Side-chain changes in an antibody Fv directed at FeaR

The starting design was an antibody Fv modelled against FeaR, a transcriptional activator from Klebsiella pneumoniae, where it sat across a patch of helices and connecting loops.

Target sequence: MRPVLHQRDPAPSRREKQFQKIIALIDASIQSEHLRPEWLASETGMSVRSLYRLFADQGLVVAQYIKNRRLDLCAQALQNVHDDEKLAGIGYRWGFSDHSHFSTAFKQRFGVTPGEYRKRCR

Starting design: VH: QVQLVQSGAEVKKPGSSVKVSCKASGGTFRKYRYHWVRQAPGQGLEWMGIIALEWGYDYYNQRFKGRVTITADESTSTAYMELSSLRSEDTAVYYCARDNDDGGNNNGLYVWGQGTLVTVSS VL: DIVMTQTPLSLSVTPGQPASISCRSSQSLLDTDGNTLLHWYLQKPGQSPQLLIYEVSNRASGVPDRFSGSGSGTDFTLKISRVEAEDVGVYYCMQSLQQPSTFGQGTKLEIK

Backbone model:
């Protein structure tokens, strides 16, 4: 799921192109435990402040965006009926370091626990 | 008027911990970034870390090897810095400082607390 | 970490004369938004640091116009056109491009 892009009829602005580049880098790095705002800012030659401002222009908070992207990937994995990976393993695979935090964040985003979510998909 | 008022001086033994408070007045507490900077006697300034509640972000200088923790309490408009496993070389004045109020524009550290002397001695 | 190197480390100036302090960074401080994230602070004796100049050349509120900053990339200069007794203290440059933020070693300004 892509963030909402408020593209205008003119070609994307320099900031919009930069935003799309950063989104691609996040997706390419999403499983890495080192994907943090300061690493992302350093890899793209900007300050953490500029990174947060760029996301704010899109109505987003970069740390929350990364977390939500990881949760969406966890949900996709839970929908896969051929994937019997344990719930904790799915959270760890997509960058969560603590199953309790994963389950809480997942419920906040999807309204149900990861276990309930998987049960409903099967 | 914007002010940062810090807790009073402390004398600590090696191996213990210290927690310094920094109460902010003026403005909306969560919209600012709060930095901690220390200064050993006769020495220069050393940046310790940052907390940004609006961003859900913090970063601690790795020179402290996990001994520093920075937190904040929105209900009291107070930032905290805790330094554990104290050593004699941690004797310093500890400052809190705040950057500018524009959602992350990094115009330097515009407001500083009065400093808190922490003395570590046996 | 970005290393910030100040020269000189100590400066003794006759009142009314100019002073110049250099700061060099180990890499460019230019942010992708076009701002250069180099700042200057003065710490007067017994006081907390105070912001003098932000983003290379912008004077903070209340800072006299005898203070000016210049530079680009990795080389920066703080100038005081006519040093006064109240300018005594230690001057620090600081970068805020990358975390950890880092300071120069400081330049102590004294009156002859």
């Amino acid at each position: 799921m892509r963030p909402v892009l408020h593209q205008r009829d003119p070609a994307p602005s320099r900031r919009e192109k930069q935003f799309q580049k950063i989104i691609a880098l996040i997706d390419a790095s999403i499983q890495s435990e080192h994907l943090r705002p300061e690493w992302l800012a350093s890899e793209t030659g900007m300050s953490v402040r500029s990174l947060y401002r760029l996301f704010a222009d899109q109505g987003l908070v970069v740390a929350q965006y990364i977390k939500n992207r990881r949760l969406d990937l966890c949900a996709q994995a839970l929908q896969n009926v051929h994937d019997d990976e344990k719930l904790a393993g799915i959270g760890y695979r997509w960058g969560f370091s603590d199953h309790s935090h994963f389950s809480t964040a997942f419920k906040q985003r999807f309204g149900v626990t990861p276990g309930e979510y998987r049960k409903r998909c099967r | 008027q914007v002010q940062l008022v810090q807790s009073g001086a402390e004398v600590k033994k090696p191996g213990s911990s210290v927690k310094v408070s920094c109460k902010a007045s003026g403005g909306t507490f969560r919209k600012y970034r709060y930095h901690w900077v220390r200064q050993a006697p006769g020495q220069g300034l050393e940046w310790m870390g940052i907390i940004a509640l609006e961003w859900g972000y913090d970063y601690y200088n790795q020179r402290f090897k996990g001994r520093v923790t920075i937190t904040a309490d929105e209900s009291t408009s107070t930032a905290y810095m805790e330094l554990s496993s104290l050593r004699s070389e941690d004797t310093a004045v500890y400052y809190c400082a705040r950057d500018n109020d524009d959602g992350g524009n990094n115009n330097g550290l515009y407001v500083w607390g009065q400093g808190t002397l922490v003395t570590v001695s046996s | 970490d970005i290393v910030m190197t100040q020269t000189p480390l100590s400066l003794s100036v006759t009142p009314g004369q100019p002073a110049s302090i250099s700061c060099r960074s180990s890499q460019s401080l230019l942010d992708t938004d076009g701002n250069t994230l180099l700042h200057w602070y003065l710490q007067k004796p017994g006081q907390s640091p105070q912001l003098l100049i932000y983003e290379v050349s912008n004077r903070a509120s209340g800072v006299p116009d005898r203070f000016s900053g210049s530079g680009s990339g990795t080389d920066f200069t703080l100038k005081i056109s006519r040093v006064e007794a109240e300018d005594v203290g230690v001057y620090y440059c600081m970068q805020s491009l990358q975390q950890p933020s880092t300071f120069g070693q400081g330049t102590k300004l004294e009156i002859k």

All structures, and all gains or losses of binding, were computed rather than measured. Numbering is sequential along each chain; H: and L: mark the antibody's heavy and light chains, and unprefixed residues belong to the target.

In CDR-H2, H:Trp55 and H:Tyr57 together covered Pro37, Glu38, Val48, Arg49 and Tyr52, while H:Tyr59 rested against Glu38. In CDR-H3, the backbone of H:Gly104 hydrogen-bonded to Arg49. CDR-L1 supplied hydrogen bonds to Gln18, Ser47 and Ser50, and L:Leu97 of CDR-L3 lay against Met46 and Ser47. This Fv served as the initial working design, on which mutants were built and against which they were judged.

1. H:D102R reversed the charge of a CDR-H3 aspartate that had no steady target contact. With this mutation applied, binding was predicted to weaken greatly. The mutant could not be placed reliably on the target. Repulsion from the site's arginines may have contributed, although the contacts offered no explanation.

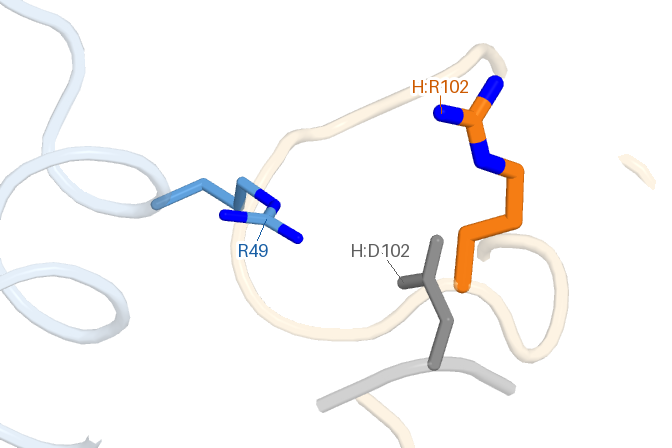
H:D102R near Arg49, overlaid on the earlier pose, with the old side chain gray, the new one orange and target residues blue. In every panel, a dashed line is a polar contact in that particular model; some don't hold up in repeat predictions, and the text doesn't count them.

2. H:W55E put glutamate in place of the tryptophan that lay against Val48, Arg49 and Tyr52 and made a backbone hydrogen bond to Tyr52. Relative to the working design, computed binding deteriorated sharply. No dependable bound structure emerged. A small, charged group was probably a poor substitute for a broad ring on this largely nonpolar surface.

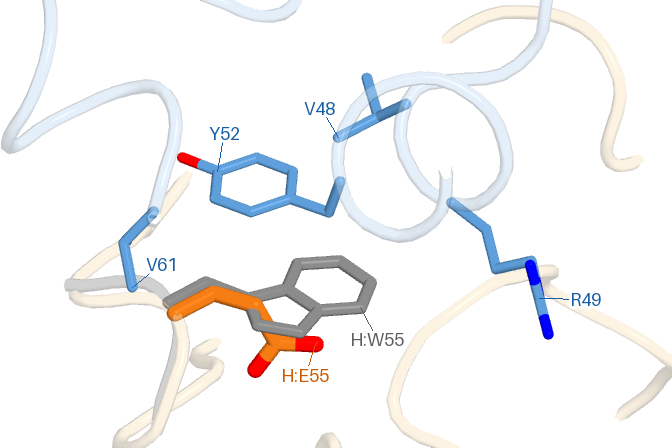
H:W55E overlaid on the earlier pose, with Val48, Arg49, Tyr52 and Val61.

3. L:T32S removed a methyl group from the CDR-L1 threonine that hydrogen-bonded to Gln18 and touched Gly45 and Met46. The predicted consequence was that binding worsened. The mutant's placement was uncertain, but since serine retained the hydroxyl, the methyl group may have helped by packing or by orienting that hydroxyl.

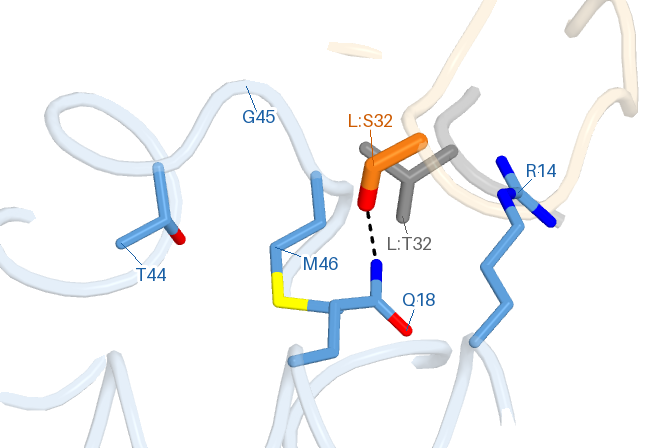
L:T32S with Gln18, Gly45, Met46 and nearby target residues.

4. L:D31L introduced leucine where a CDR-L1 aspartate hydrogen-bonded to Ser50 and to both the backbone and side chain of Ser47. In this mutant, modelled recognition of the target was far poorer than in the working design. No trustworthy pose was obtained. Leucine is similar in size but cannot accept those bonds, which likely accounted for the loss.

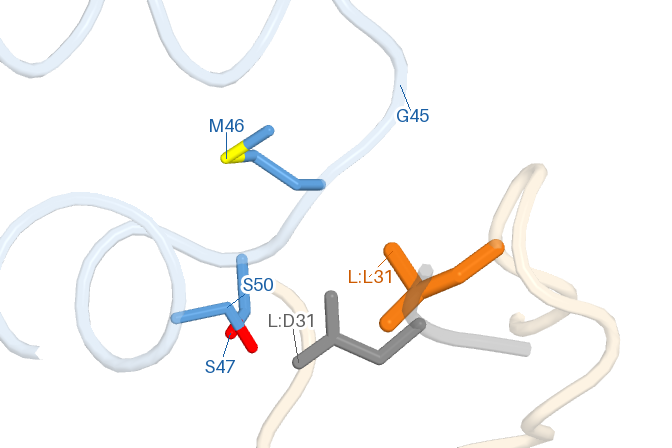
L:D31L with Gly45, Met46, Ser47 and Ser50.

5. H:W55V replaced the tryptophan covering Val48, Arg49 and Tyr52 with a small, branched hydrophobic residue. With valine in place, contact with the target was expected to weaken severely. The bound geometry remained unresolved, but the result suggested that hydrophobicity without tryptophan's reach was insufficient.

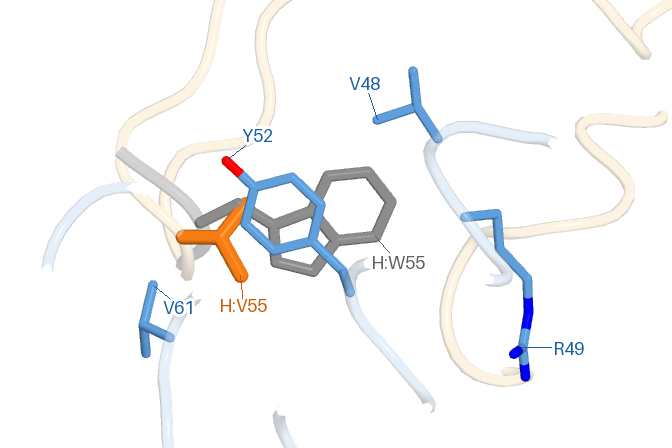
H:W55V superimposed on the earlier pose, beside Val48, Arg49, Tyr52 and Val61.

6. L:Q99K placed a positive charge in CDR-L3, where glutamine only grazed Glu38 and Val48. Against the working design, predicted binding fell steeply. The complex could not be modelled with confidence, so there was no evidence that lysine paired with Glu38, and the faint original contacts did not explain the loss.

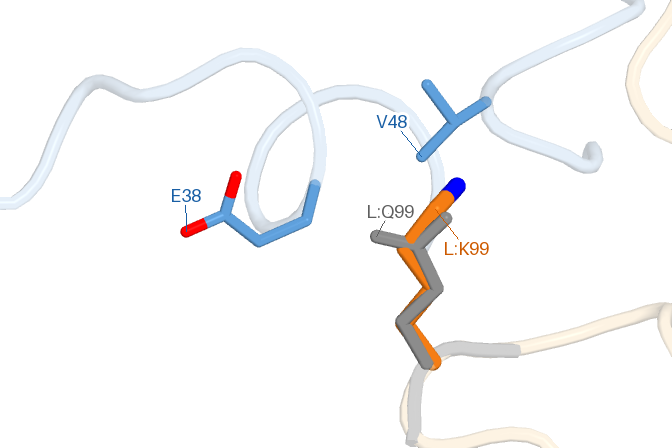
L:Q99K overlaid on the earlier pose, with Glu38 and Val48.

7. L:Q99W gave the same position, at the fringe of Glu38 and Val48, a bulky aromatic ring. The computed consequence was much worse binding. Again there was no reliable pose. Lysine and tryptophan differ chemically but both exceed glutamine in size, so limited space or a disturbed loop was a possible common cause.

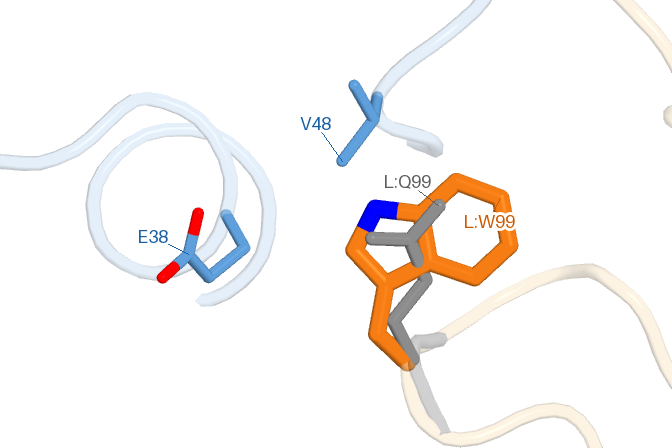
L:Q99W overlaid on the earlier pose, with Glu38 and Val48.

8. H:G56D added an acidic side chain to a CDR-H2 glycine that scarcely reached Ala63. In this mutant, predicted recognition improved, and it became the working design. H:Asp56 lay against Gln64, hydrogen-bonded to it and formed a salt bridge with Lys67. The gain probably came from engaging a helix that glycine had left almost untouched.

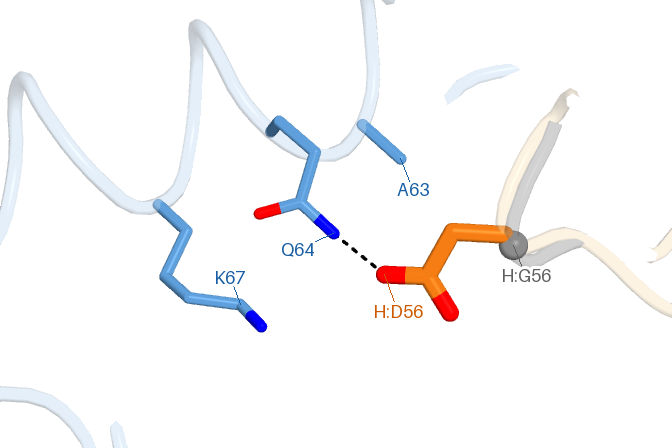
H:G56D with Ala63, Gln64 and Lys67.

9. L:L97F enlarged the CDR-L3 leucine, which in the working design rested against Ser47. When it was applied, binding was predicted to strengthen, and the mutation was carried forward. The ring spanned Gly45, Met46 and Ser47, suggesting better coverage of this target loop. Elsewhere, L:Glu55 gained a salt bridge with Arg49, while H:Asn107 lost its hydrogen bond to Arg49 and L:Thr32 its contact with Gly45.

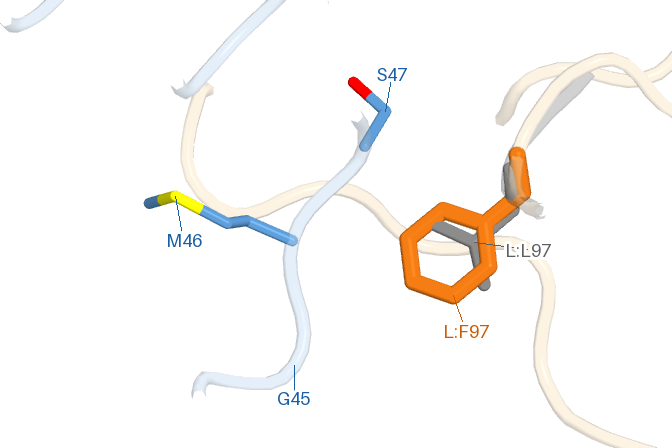
L:L97F with Gly45, Met46 and Ser47.

10. L:D33S removed the charge from a CDR-L1 aspartate then in only marginal contact with Arg49 and Ser50. Relative to the working design, modelled binding deteriorated greatly. Serine made only glancing contacts, and the links from L:Asp31 to the Ser47 backbone, L:Thr32 to Met46 and L:Glu55 to Arg49 disappeared. Arg49 instead bonded with H:Asp99 and H:Asn107, close to the like-charged H:Arg33. The aspartate may therefore have helped position the surrounding interface.

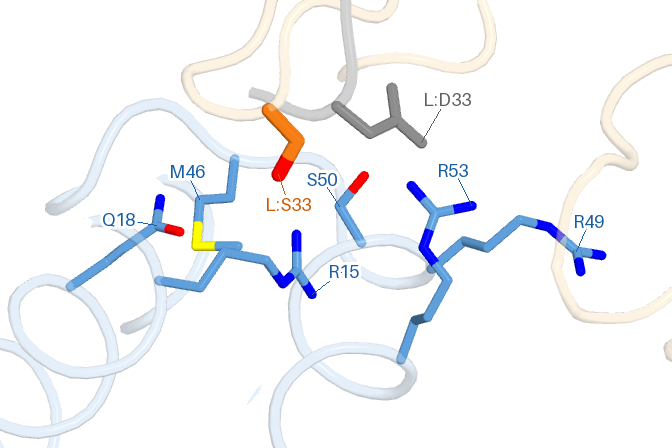
L:D33S with target residues including Gln18, Met46, Arg49, Ser50 and Arg53.

11. H:W55F substituted a smaller aromatic ring for the tryptophan spanning Val48, Arg49 and Tyr52. The predicted consequence was a large loss of binding. Phenylalanine touched only Tyr52 and lacked the backbone hydrogen bond. Also lost were the salt bridges from H:Asp56 to Lys67 and L:Glu55 to Arg49, and a backbone hydrogen bond from H:Asp58 to Arg36. Taken with glutamate and valine, this suggested a need for the whole indole ring.

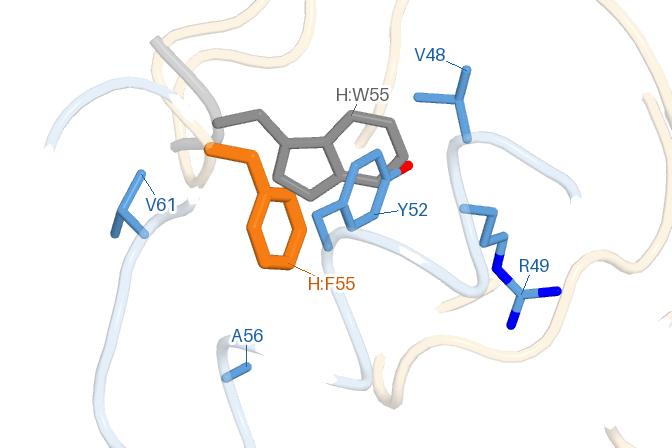
H:W55F with Val48, Arg49, Tyr52, Ala56 and Val61.

12. L:N35D turned a CDR-L1 amide that merely brushed Arg49 into a carboxylate. Computed recognition was better in this mutant than in the working design, and the mutation was kept. L:Asp35 formed a salt bridge with Arg49, apparently adding a complementary charge with little change in shape.

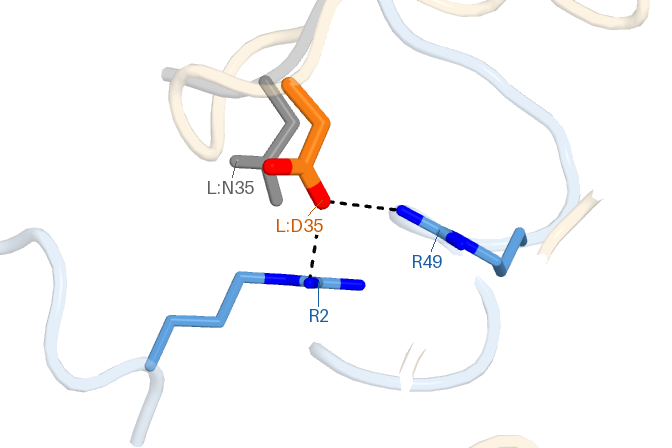
L:N35D with Arg2 and Arg49.

13. H:Y57H replaced the tyrosine that contacted Pro37, Glu38, Val48 and Tyr52 and hydrogen-bonded to Glu38. With histidine introduced, contact with the target was expected to weaken drastically. No bound arrangement was convincing. The shorter, more polar ring probably could not both cover this surface and reach Glu38.

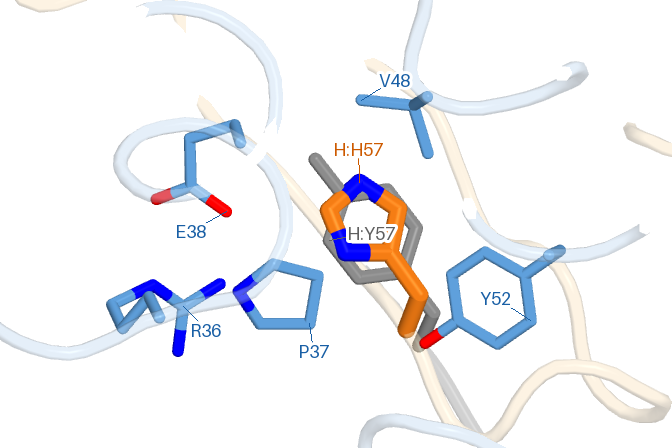
H:Y57H overlaid on the earlier pose, with Arg36, Pro37, Glu38, Val48 and Tyr52.

14. H:N105R put arginine at a CDR-H3 position with no lasting target contact. Compared with the working design, predicted binding dropped sharply. H:Arg105 made a backbone hydrogen bond to Arg49 but lay near the positive Arg53. L:Asp33 traded a salt bridge with Arg49 for one with Arg15, and L:Asp31 no longer fitted closely against Ser47. Repulsion and rearrangement likely outweighed the new bonds.

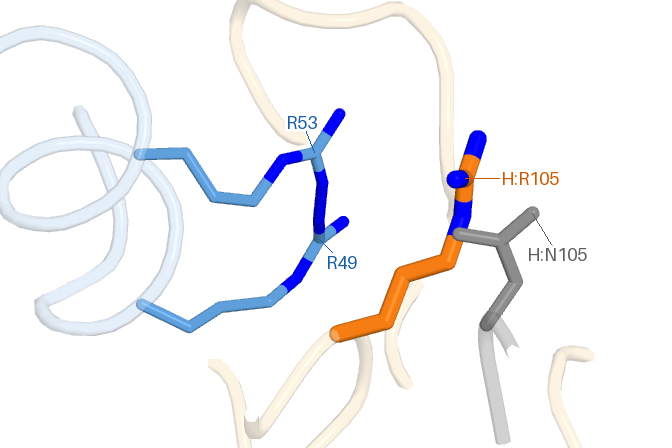
H:N105R with Arg49 and Arg53, the earlier antibody overlaid on the new pose.

15. H:D56N neutralized the aspartate that touched Gln64 and paired with Lys67. The computed result was that binding roughly held, and the working design was retained. Asparagine only skimmed Tyr52, Ala63, Gln64 and Lys67, which implied that the salt bridge was dispensable.

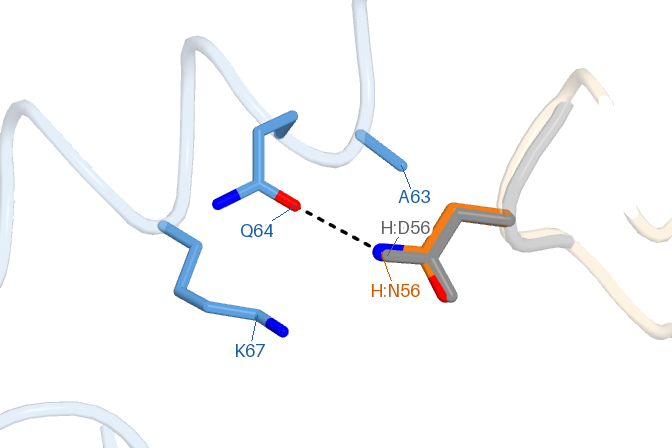
H:D56N with Ala63, Gln64 and Lys67.

16. H:D56Q exchanged that same aspartate, beside Gln64 and Lys67, for a longer amide. In this mutant, predicted recognition about equalled that of the working design, which kept its aspartate. Glutamine lay against Val61 and Gln64 and hydrogen-bonded to Gln64. The advantage over glycine thus seemed to come from having a side chain here, whether acidic or neutral and polar.

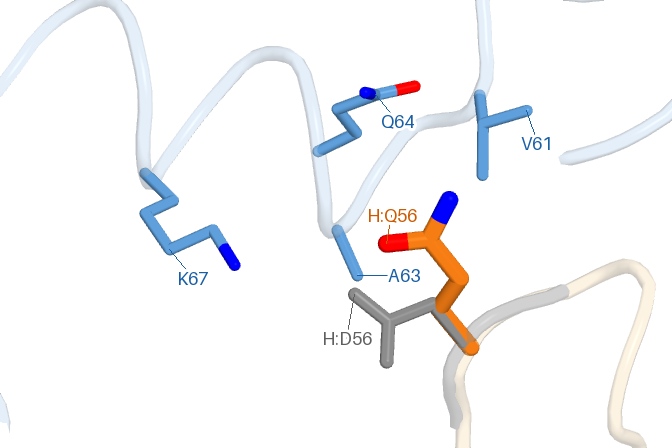
H:D56Q with Val61, Ala63, Gln64 and Lys67.

17. L:F97L restored leucine where phenylalanine covered Met46 and Ser47. When the reversal was applied, binding was predicted to weaken, so phenylalanine stayed. Leucine reached only Ser47, supporting the inference that the ring's contact with Met46 mattered.

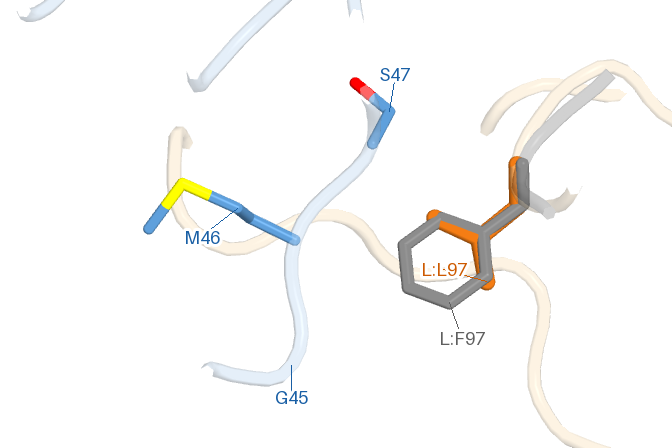
L:F97L with Gly45, Met46 and Ser47.

The best design overall combined H:G56D, L:L97F and L:N35D. It was predicted to bind far better than the starting design, although confidence in its modelled interface was moderate.

Final design: VH: QVQLVQSGAEVKKPGSSVKVSCKASGGTFRKYRYHWVRQAPGQGLEWMGIIALEWDYDYYNQRFKGRVTITADESTSTAYMELSSLRSEDTAVYYCARDNDDGGNNNGLYVWGQGTLVTVSS VL: DIVMTQTPLSLSVTPGQPASISCRSSQSLLDTDGDTLLHWYLQKPGQSPQLLIYEVSNRASGVPDRFSGSGSGTDFTLKISRVEAEDVGVYYCMQSFQQPSTFGQGTKLEIK

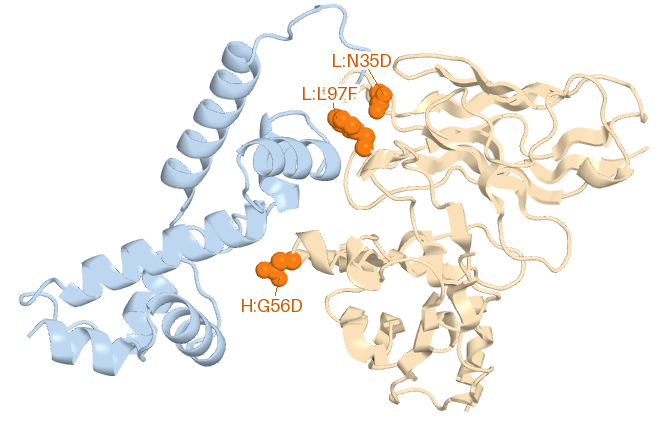
The final complex, with the target pale blue, the antibody pale orange and side chains that differ from the start as orange spheres.

For this target, the predictions favored an aromatic core bordered by acidic and polar groups. Tryptophan at H:55 and tyrosine at H:57 carried the surface around Val48 and Tyr52, and phenylalanine at L:97 covered Met46 and Ser47. CDR-L1 was best served by aspartate at L:31 for Ser47 and Ser50, threonine at L:32 for Met46, and aspartates at L:33 and L:35 for Arg49, with L:Asp33 also pairing with Arg53. At H:56, facing Gln64, aspartate, asparagine and glutamine served about equally. The predictions disfavored shrinking the aromatics at H:55, H:57 or L:97, removing the carboxylates at L:31 or L:33, placing arginine at H:102 or H:105 near this basic site, and replacing L:Gln99 with lysine or tryptophan.